# Recognition of an Escherichia coli DUF4376 protein by a minibinder

The target is a DUF4376 domain-containing protein from Escherichia coli: TGEKLVITGPGPLPSSVTTEPPGTSADVYRDGQWVTDLSAARGIKNGEINDWRNRMENAGYIMEYNGRKWDYGKATQDRLEPSVTAARAGKLPAEFFWTDAENNDVPMSADELIALSEAVGEAMFKKGLEIHIRQREMKKELAGMDNAGEIMKFTPGWKTT

The starting binder has 91 residues: GVEELEKEIKELFEKIDEALKKKEEKVAEEDKDFLENLKDFKEKFKEEFEYYKNKGPKKLSEEKLEQKYERLISNLKYLLEVIENVPIEND

Co-folded model of the target and the binder:
Amino acid sequence: TGEKLVITGPGPLPSSVTTEPPGTSADVYRDGQWVTDLSAARGIKNGEINDWRNRMENAGYIMEYNGRKWDYGKATQDRLEPSVTAARAGKLPAEFFWTDAENNDVPMSADELIALSEAVGEAMFKKGLEIHIRQREMKKELAGMDNAGEIMKFTPGWKTT
Amino acid sequence: GVEELEKEIKELFEKIDEALKKKEEKVAEEDKDFLENLKDFKEKFKEEFEYYKNKGPKKLSEEKLEQKYERLISNLKYLLEVIENVPIEND
Repeated sequence: TGEKLVITGPGPLPSSVTTEPPGTSADVYRDGQWVTDLSAARGIKNGEINDWRNRMENAGYIMEYNGRKWDYGKATQDRLEPSVTAARAGKLPAEFFWTDAENNDVPMSADELIALSEAVGEAMFKKGLEIHIRQREMKKELAGMDNAGEIMKFTPGWKTT
Repeated sequence: GVEELEKEIKELFEKIDEALKKKEEKVAEEDKDFLENLKDFKEKFKEEFEYYKNKGPKKLSEEKLEQKYERLISNLKYLLEVIENVPIEND
């Protein structure tokens, strides 16, 4: 592990002491130089991958359905679900509407809302899977890196080109 | 027909429940949240099935009801595949 001593004399510094700062937050001081601890570097980046996943799971997305663009995502599903429940029970108000991604209020029957909710649910399922698969890909890629500099340069994100 | 598709849906739910049970106590802590998300999707698909099983024959032609069931079967098969591919600790 990285240790520092206060040296007040003119003699050569012990190999466990440095006046140089660490290069990354995963560096430890060993044998007269800063070196990166691979385990610490992987830990930092695994945390960044998990943070990325959490952001993607809570993000909003847009899908096309029946010629319109609709928001979907966890927050949208939470707002939609009470109305879908009412629609399934035959209790949706007669003047019901749902607002599309372009801010148009679209009149909806119970059957239309239920159909929309099914499309949203399928989009949510597929997106959730894409996020999980990408998270696993990134963790596998990270685990295959032997170079601490390479690890610390890794930036979580979608694999697109 | 409708009856054959409903039988297939019920069998898929049984396989999904069995697969979830096998994974539940064997997955790494980091995969437990994902497994819970998969359980939530299963419950949503089950609500969809129950709705159409109870209300579908009155609201839809047989052909349209079969289309709803075929879509649900596709989603359930994919969900099952995803569950089965979740890694377990100490294989």

The site is helical. Target Met124, Phe125 and Leu129 form a nonpolar centre, flanked on one side by Arg88, Glu118 and Glu122 and on the other by His132, Arg136 and Lys139. The binder covers it with helices 2 and 3 and a C-terminal loop.

All structures and binding effects are computed rather than measured, and may be mistaken. Each candidate is made from the best design so far and compared with it, and its mutations are kept only where stated.

1. Incorporating Asp31→Glu, Phe34→Ser and Asn75→Gln is predicted to reduce affinity sharply. On binder helix 2, Asp31 originally forms a salt bridge with target Arg136 and Phe34 lies against target His132, while Asn75 on helix 3 only grazes the site. The candidate cannot be placed reliably, so its contacts are unknown. Loss of the aromatic ring may matter, but the mutations cannot be judged separately.

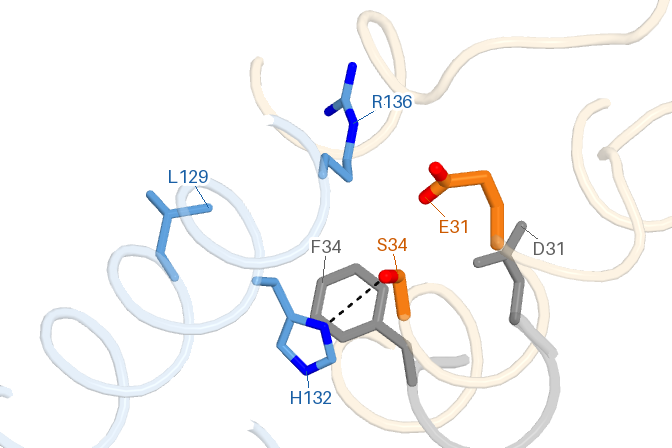
Binder Phe34→Ser and Asp31→Glu, with old side chains gray, new ones orange, and target Leu129, His132 and Arg136 blue. Here and below, any dashes link polar atoms that lie close in one sampled model; the description keeps to bonds found in a majority of the models.

2. Together, Tyr51→Gln, Asn75→Lys and Val82→Ile render the binder far less potent in the prediction. Gln51 gives up the tyrosine's packing against target Arg88 and Ile114. On helix 3, Lys75 settles against target Glu122 and Phe125, and residue 82 moves from target Leu129 to Ile133. The whole binder shifts and loses its salt bridges to target Arg88 and Lys139, with no single mutation clearly responsible.

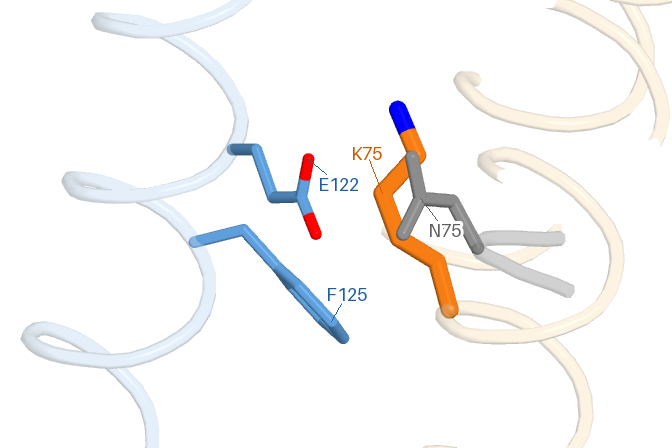
Binder Asn75→Lys beside target Glu122 and Phe125.

3. This candidate carries Lys68→Gly and is predicted to fall far short of the best design so far. The salt bridge from this helix 3 position to target Glu118 disappears, and the binder moves, losing contacts with target Arg88, Met124 and Lys139. Glycine tends to destabilize helices, so the cost may arise from a looser backbone more than from the missing charge.

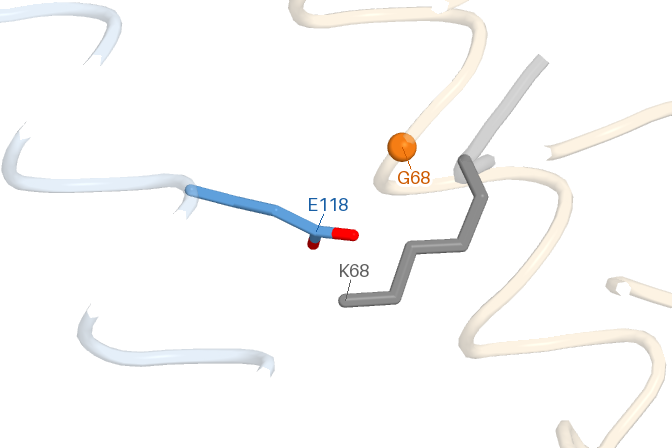
Binder Lys68→Gly beside target Glu118.

4. Should the binder carry Phe41→Met, its affinity is expected to fall. From helix 2, the phenylalanine covers both Met124 and Phe125 of the target, whereas methionine reaches only Phe125. A flat ring probably spans this patch better than a flexible chain does.

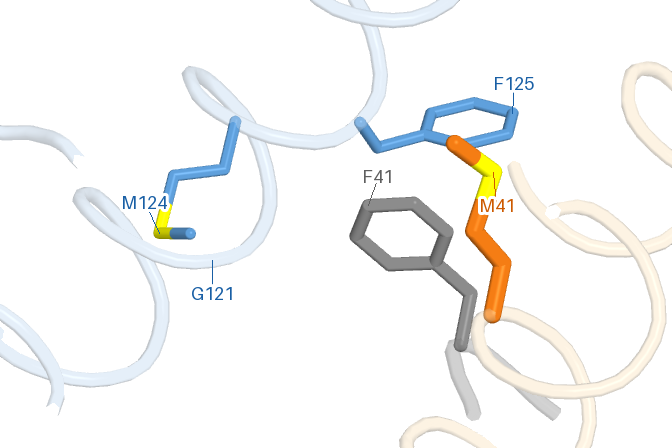
Binder Phe41→Met with target Gly121, Met124 and Phe125.

5. Incorporating Glu48→Tyr is predicted to boost affinity. The glutamate on helix 2 presses against target Glu118, bringing like charges together. Tyrosine preserves the packing with a broad, neutral ring, which plausibly relieves the repulsion without leaving a gap. Tyr48 is carried forward.

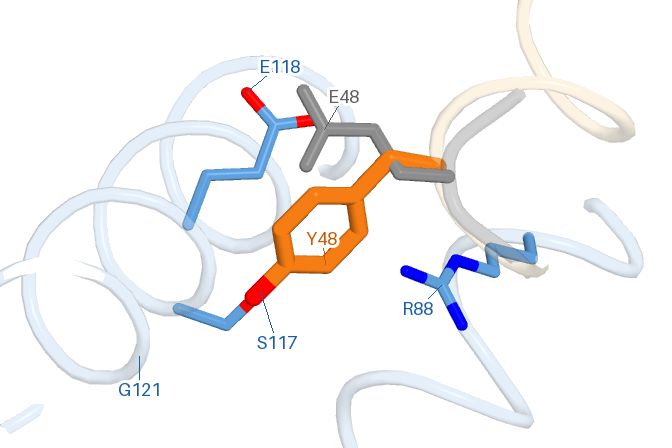
Binder Glu48→Tyr with target Arg88, Ser117, Glu118 and Gly121.

6. Phe41→Leu, Phe45→Met and Tyr48→Arg, all on helix 2, render the modelled binder much less potent. Leu41 and Met45 still meet target Phe125, but residue 41 loses target Met124, Arg48 merely brushes target Glu118 and Gly121, and the binder shifts. Despite its opposite charge, the arginine forms no salt bridge with Glu118. Removing these rings together probably spoils the fit.

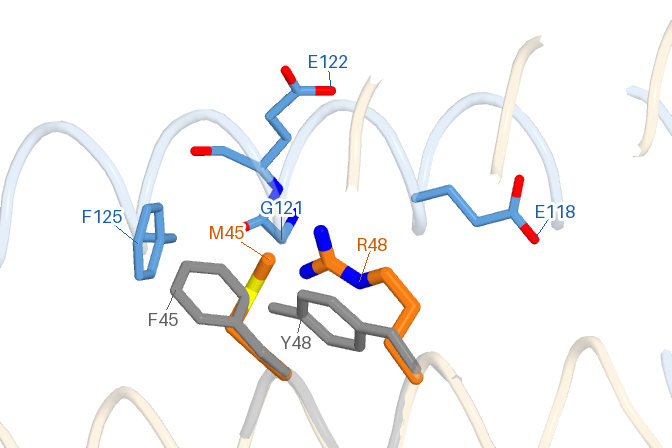
Binder Tyr48→Arg and Phe45→Met with target Glu118, Gly121, Glu122 and Phe125, the old binder laid onto the new pose.

7. With Tyr48→Leu, the candidate is predicted to trail the best design so far by a wide margin. Tyrosine rests firmly on target Glu118, whereas leucine only skims Glu118 and Arg88. Binder Asn75 also loses a hydrogen bond to target Glu122. Neutrality alone thus seems insufficient at position 48, where the ring's reach and shape appear to count.

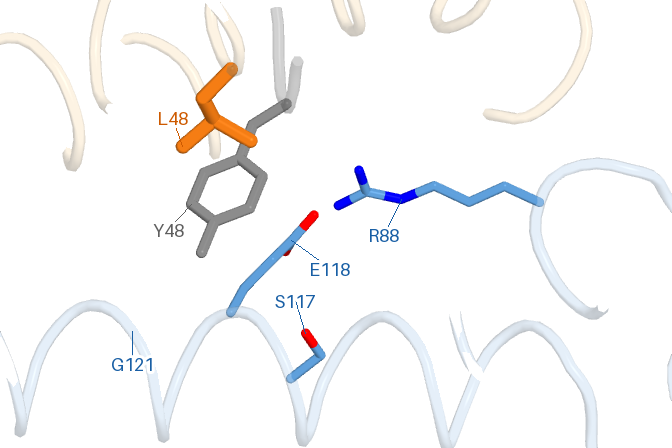
Binder Tyr48→Leu with target Arg88, Ser117, Glu118 and Gly121.

8. Should the binder carry Glu47→Lys, its computed affinity falls. The glutamate on helix 2 pairs with target Arg88, while lysine finds no lasting partner and would tend to repel that arginine. The broken salt bridge is the likely cause, although binder Tyr51 also leaves target Ile114.

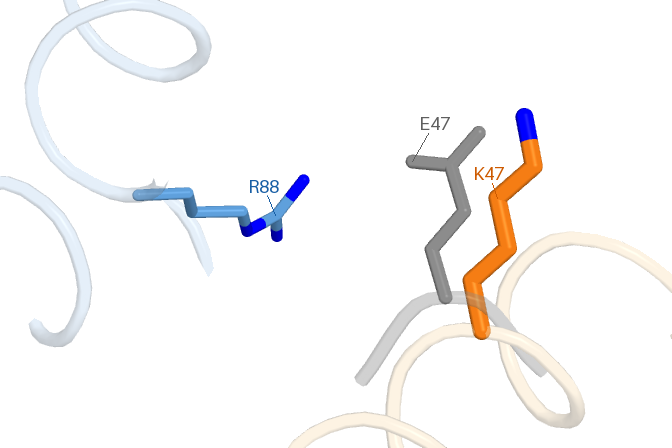
Binder Glu47→Lys beside target Arg88.

9. Incorporating Phe45→Trp boosts predicted affinity. Both rings pack from helix 2 against target Phe125, and the new contacts arise a turn away, where binder Tyr48 now touches target Ile114 and hydrogen bonds to target Ser117. The larger indole may fill the interface more fully and help seat its neighbour. Trp45 is carried forward.

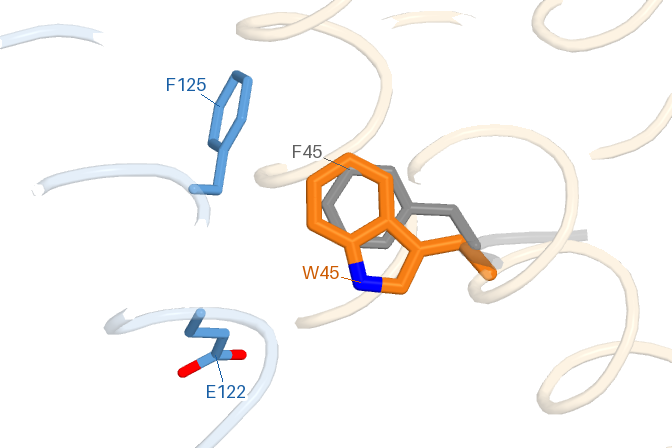
Binder Phe45→Trp with target Glu122 and Phe125.

10. Pro87→Arg is predicted to render the binder far less potent. The proline in the C-terminal loop leans on target Arg136, but arginine makes no stable contact here. The binder shifts, and its distant Glu47 and Tyr48 both lose hold of target Arg88. In this sequence context, exchanging a rigid residue for a flexible, positive one may unsettle the loop's placement.

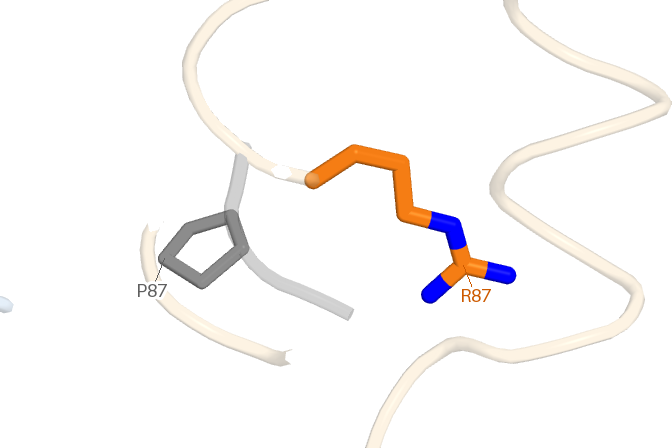
Binder Pro87→Arg, with the old binder laid onto the new pose and no target residue near enough to draw.

11. The candidate bearing Asp31→Trp is expected to bind much more weakly than the best design so far. Tryptophan lies against target His132 and Arg136 but cannot reproduce the aspartate's salt bridge to Arg136. On this basic flank, added bulk appears to be a poor substitute for a complementary charge.

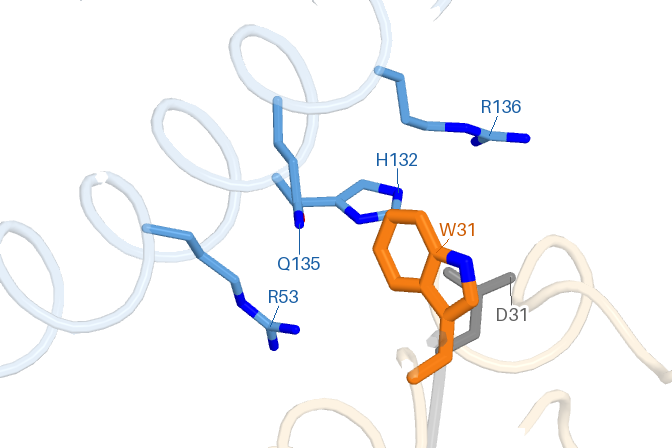
Binder Asp31→Trp with target Arg53, His132, Gln135 and Arg136.

12. Should the binder carry Glu30→Asp, Asp33→Ser and Pro87→Arg, its affinity is predicted to rise. On helix 2, Asp30 retains the salt bridge to target Lys139 and adds a hydrogen bond to target Asn50 and a backbone hydrogen bond to target Arg53. Ser33 lightly touches target Arg53 and Glu57, where aspartate has no steady contact. Arg87 packs against target Arg136 despite their like charges and makes a backbone hydrogen bond to target His132. Since Pro87→Arg alone is unfavorable, its companions may accommodate or outweigh it, but none can be credited individually. All three are carried forward.

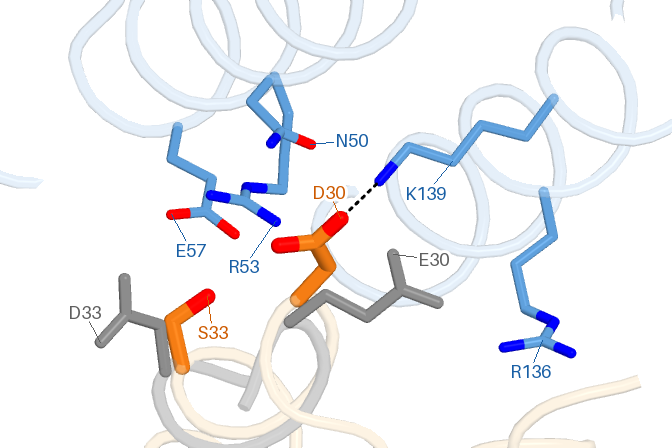
Binder Glu30→Asp and Asp33→Ser with target Asn50, Arg53, Glu57, Arg136 and Lys139.

13. Incorporating Ser33→Asp, Phe41→His and Asn54→Glu leaves predicted affinity about the same. On binder helix 2, residue 33 stays at the margin of the site, and residue 54 has no regular partner before or after. His41 maintains the packing against target Met124 and Phe125, consistent with a preference for a flat ring, although offsetting effects cannot be excluded.

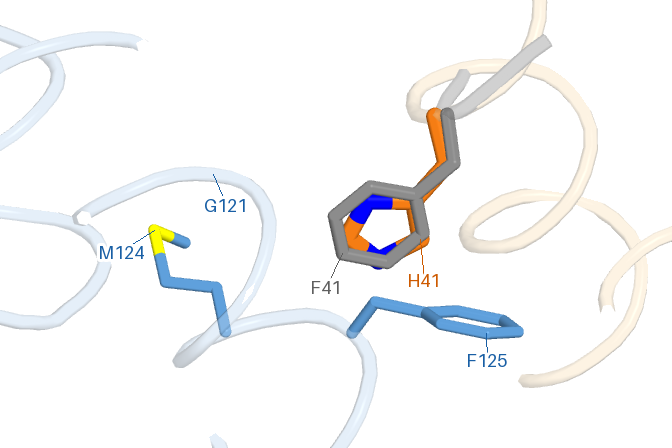
Binder Phe41→His with target Gly121, Met124 and Phe125.

14. Lys44→Arg renders the modelled binder neither appreciably more nor less potent. The lysine on helix 2 scarcely reaches target Gln77, whereas arginine hydrogen bonds to target Gln77 and Ser117 and lies over Gly121. Meanwhile, binder Asp30 and Asp31 lose their hydrogen bonds to target Asn50 and Gln135, so gains and losses may cancel.

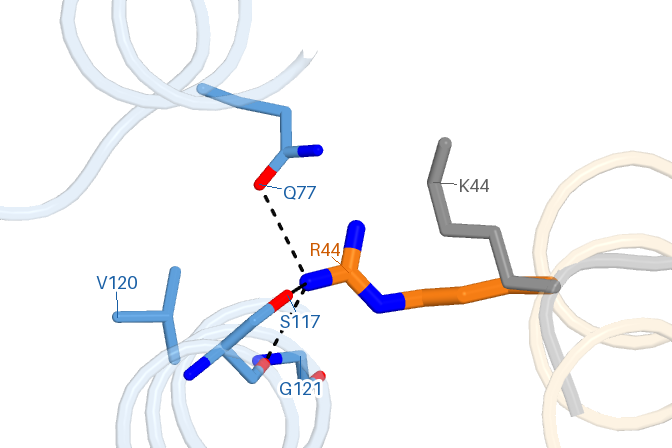
Binder Lys44→Arg with target Gln77, Ser117, Val120 and Gly121.

15. This candidate carries Lys68→Ser and roughly matches the best design so far in predicted binding. The salt bridge to target Glu118 is lost without other changes in contact, perhaps cheaply because binder Arg71 also pairs with Glu118. This supports a backbone explanation for the glycine result, though the surrounding design has since changed.

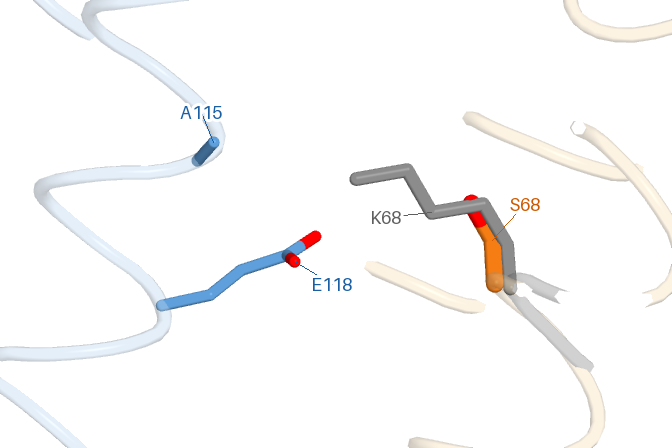
Binder Lys68→Ser with target Ala115 and Glu118.

16. Should the binder carry Asn37→Thr, its affinity is expected to drop. The asparagine on helix 2 only grazes target Glu57, and threonine has no stable contact, a difference too small to explain the result. The effect may be indirect, since β-branched residues suit helices poorly and hydrogen bonds to target Gln135 and His132 are lost elsewhere.

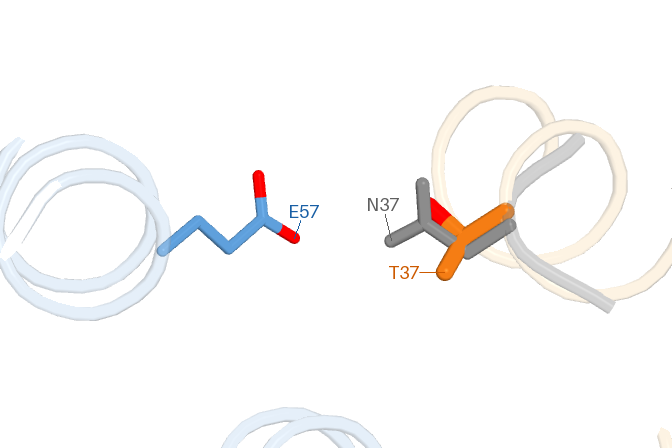
Binder Asn37→Thr beside target Glu57.

17. Incorporating Tyr78→Met is predicted to leave affinity essentially unaltered. Either side chain reaches from helix 3 to pack against target Phe125, while contacts elsewhere are both gained and lost. Nonpolar surface seems sufficient here, with or without a ring.

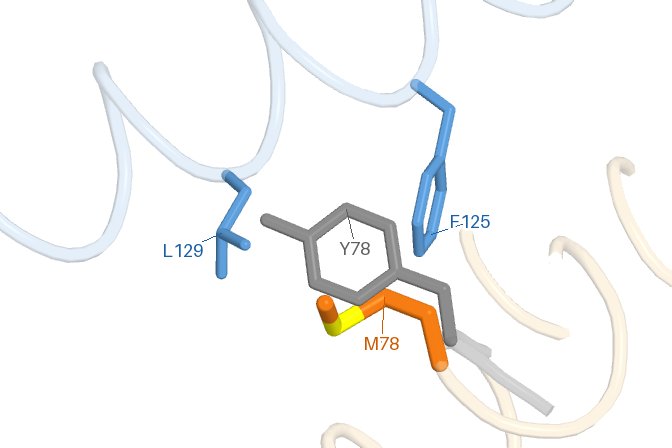
Binder Tyr78→Met with target Phe125 and Leu129.

18. Tyr52→Lys renders the binder far less potent in the prediction. The tyrosine on helix 2 both packs against target Glu118 and hydrogen bonds to it, whereas lysine makes no lasting contact. As at position 48, a well-placed ring and hydroxyl appear more valuable than an opposite charge.

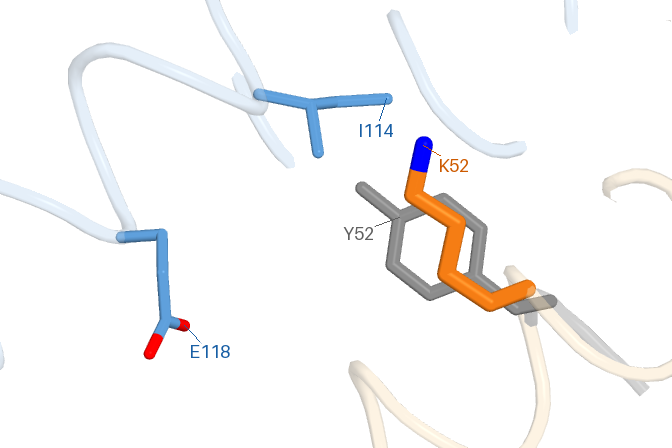
Binder Tyr52→Lys with target Ile114 and Glu118.

The best design overall is candidate 12, which combines Glu30→Asp, Asp33→Ser, Phe45→Trp, Glu48→Tyr and Pro87→Arg. It is predicted to bind far better than the starting binder, and its interface is modelled with confidence.

Its sequence is: GVEELEKEIKELFEKIDEALKKKEEKVAEDDKSFLENLKDFKEKWKEYFEYYKNKGPKKLSEEKLEQKYERLISNLKYLLEVIENVRIEND

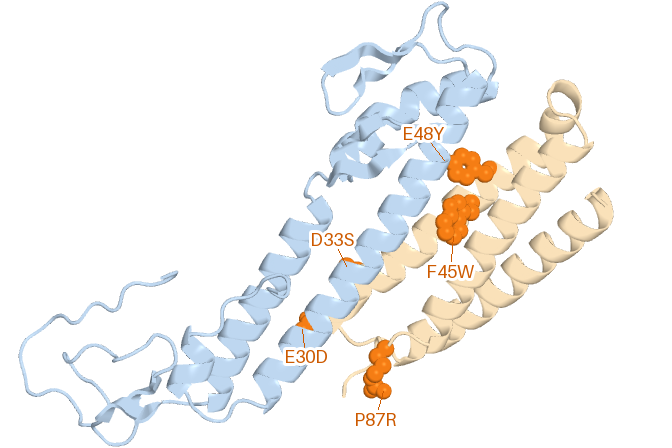
The final complex, with the target pale blue, the binder pale orange and the side chains that differ from the start as orange spheres.

At the centre of the site, the predictions favor aromatic residues over target Met124 and Phe125, namely a flat ring at binder position 41 and tryptophan at 45. Binder position 78 accepts either tyrosine or methionine. Around target Glu118 they favor tyrosines at binder positions 48 and 52, and on the flanks they favor acidic residues at 30, 31 and 47, facing target Lys139, Arg136 and Arg88 respectively. Binder Arg87 is favored only in the company of Asp30 and Ser33.

The predictions weigh against glutamate or leucine at binder position 48, methionine at 41, lysine at 47 or 52, tryptophan at 31, threonine at 37 and glycine at 68, where serine is tolerated. Overall, they favor a binder that keeps its helices firm, lays rings across the middle of the site and offers carboxylates to the basic residues at its edges.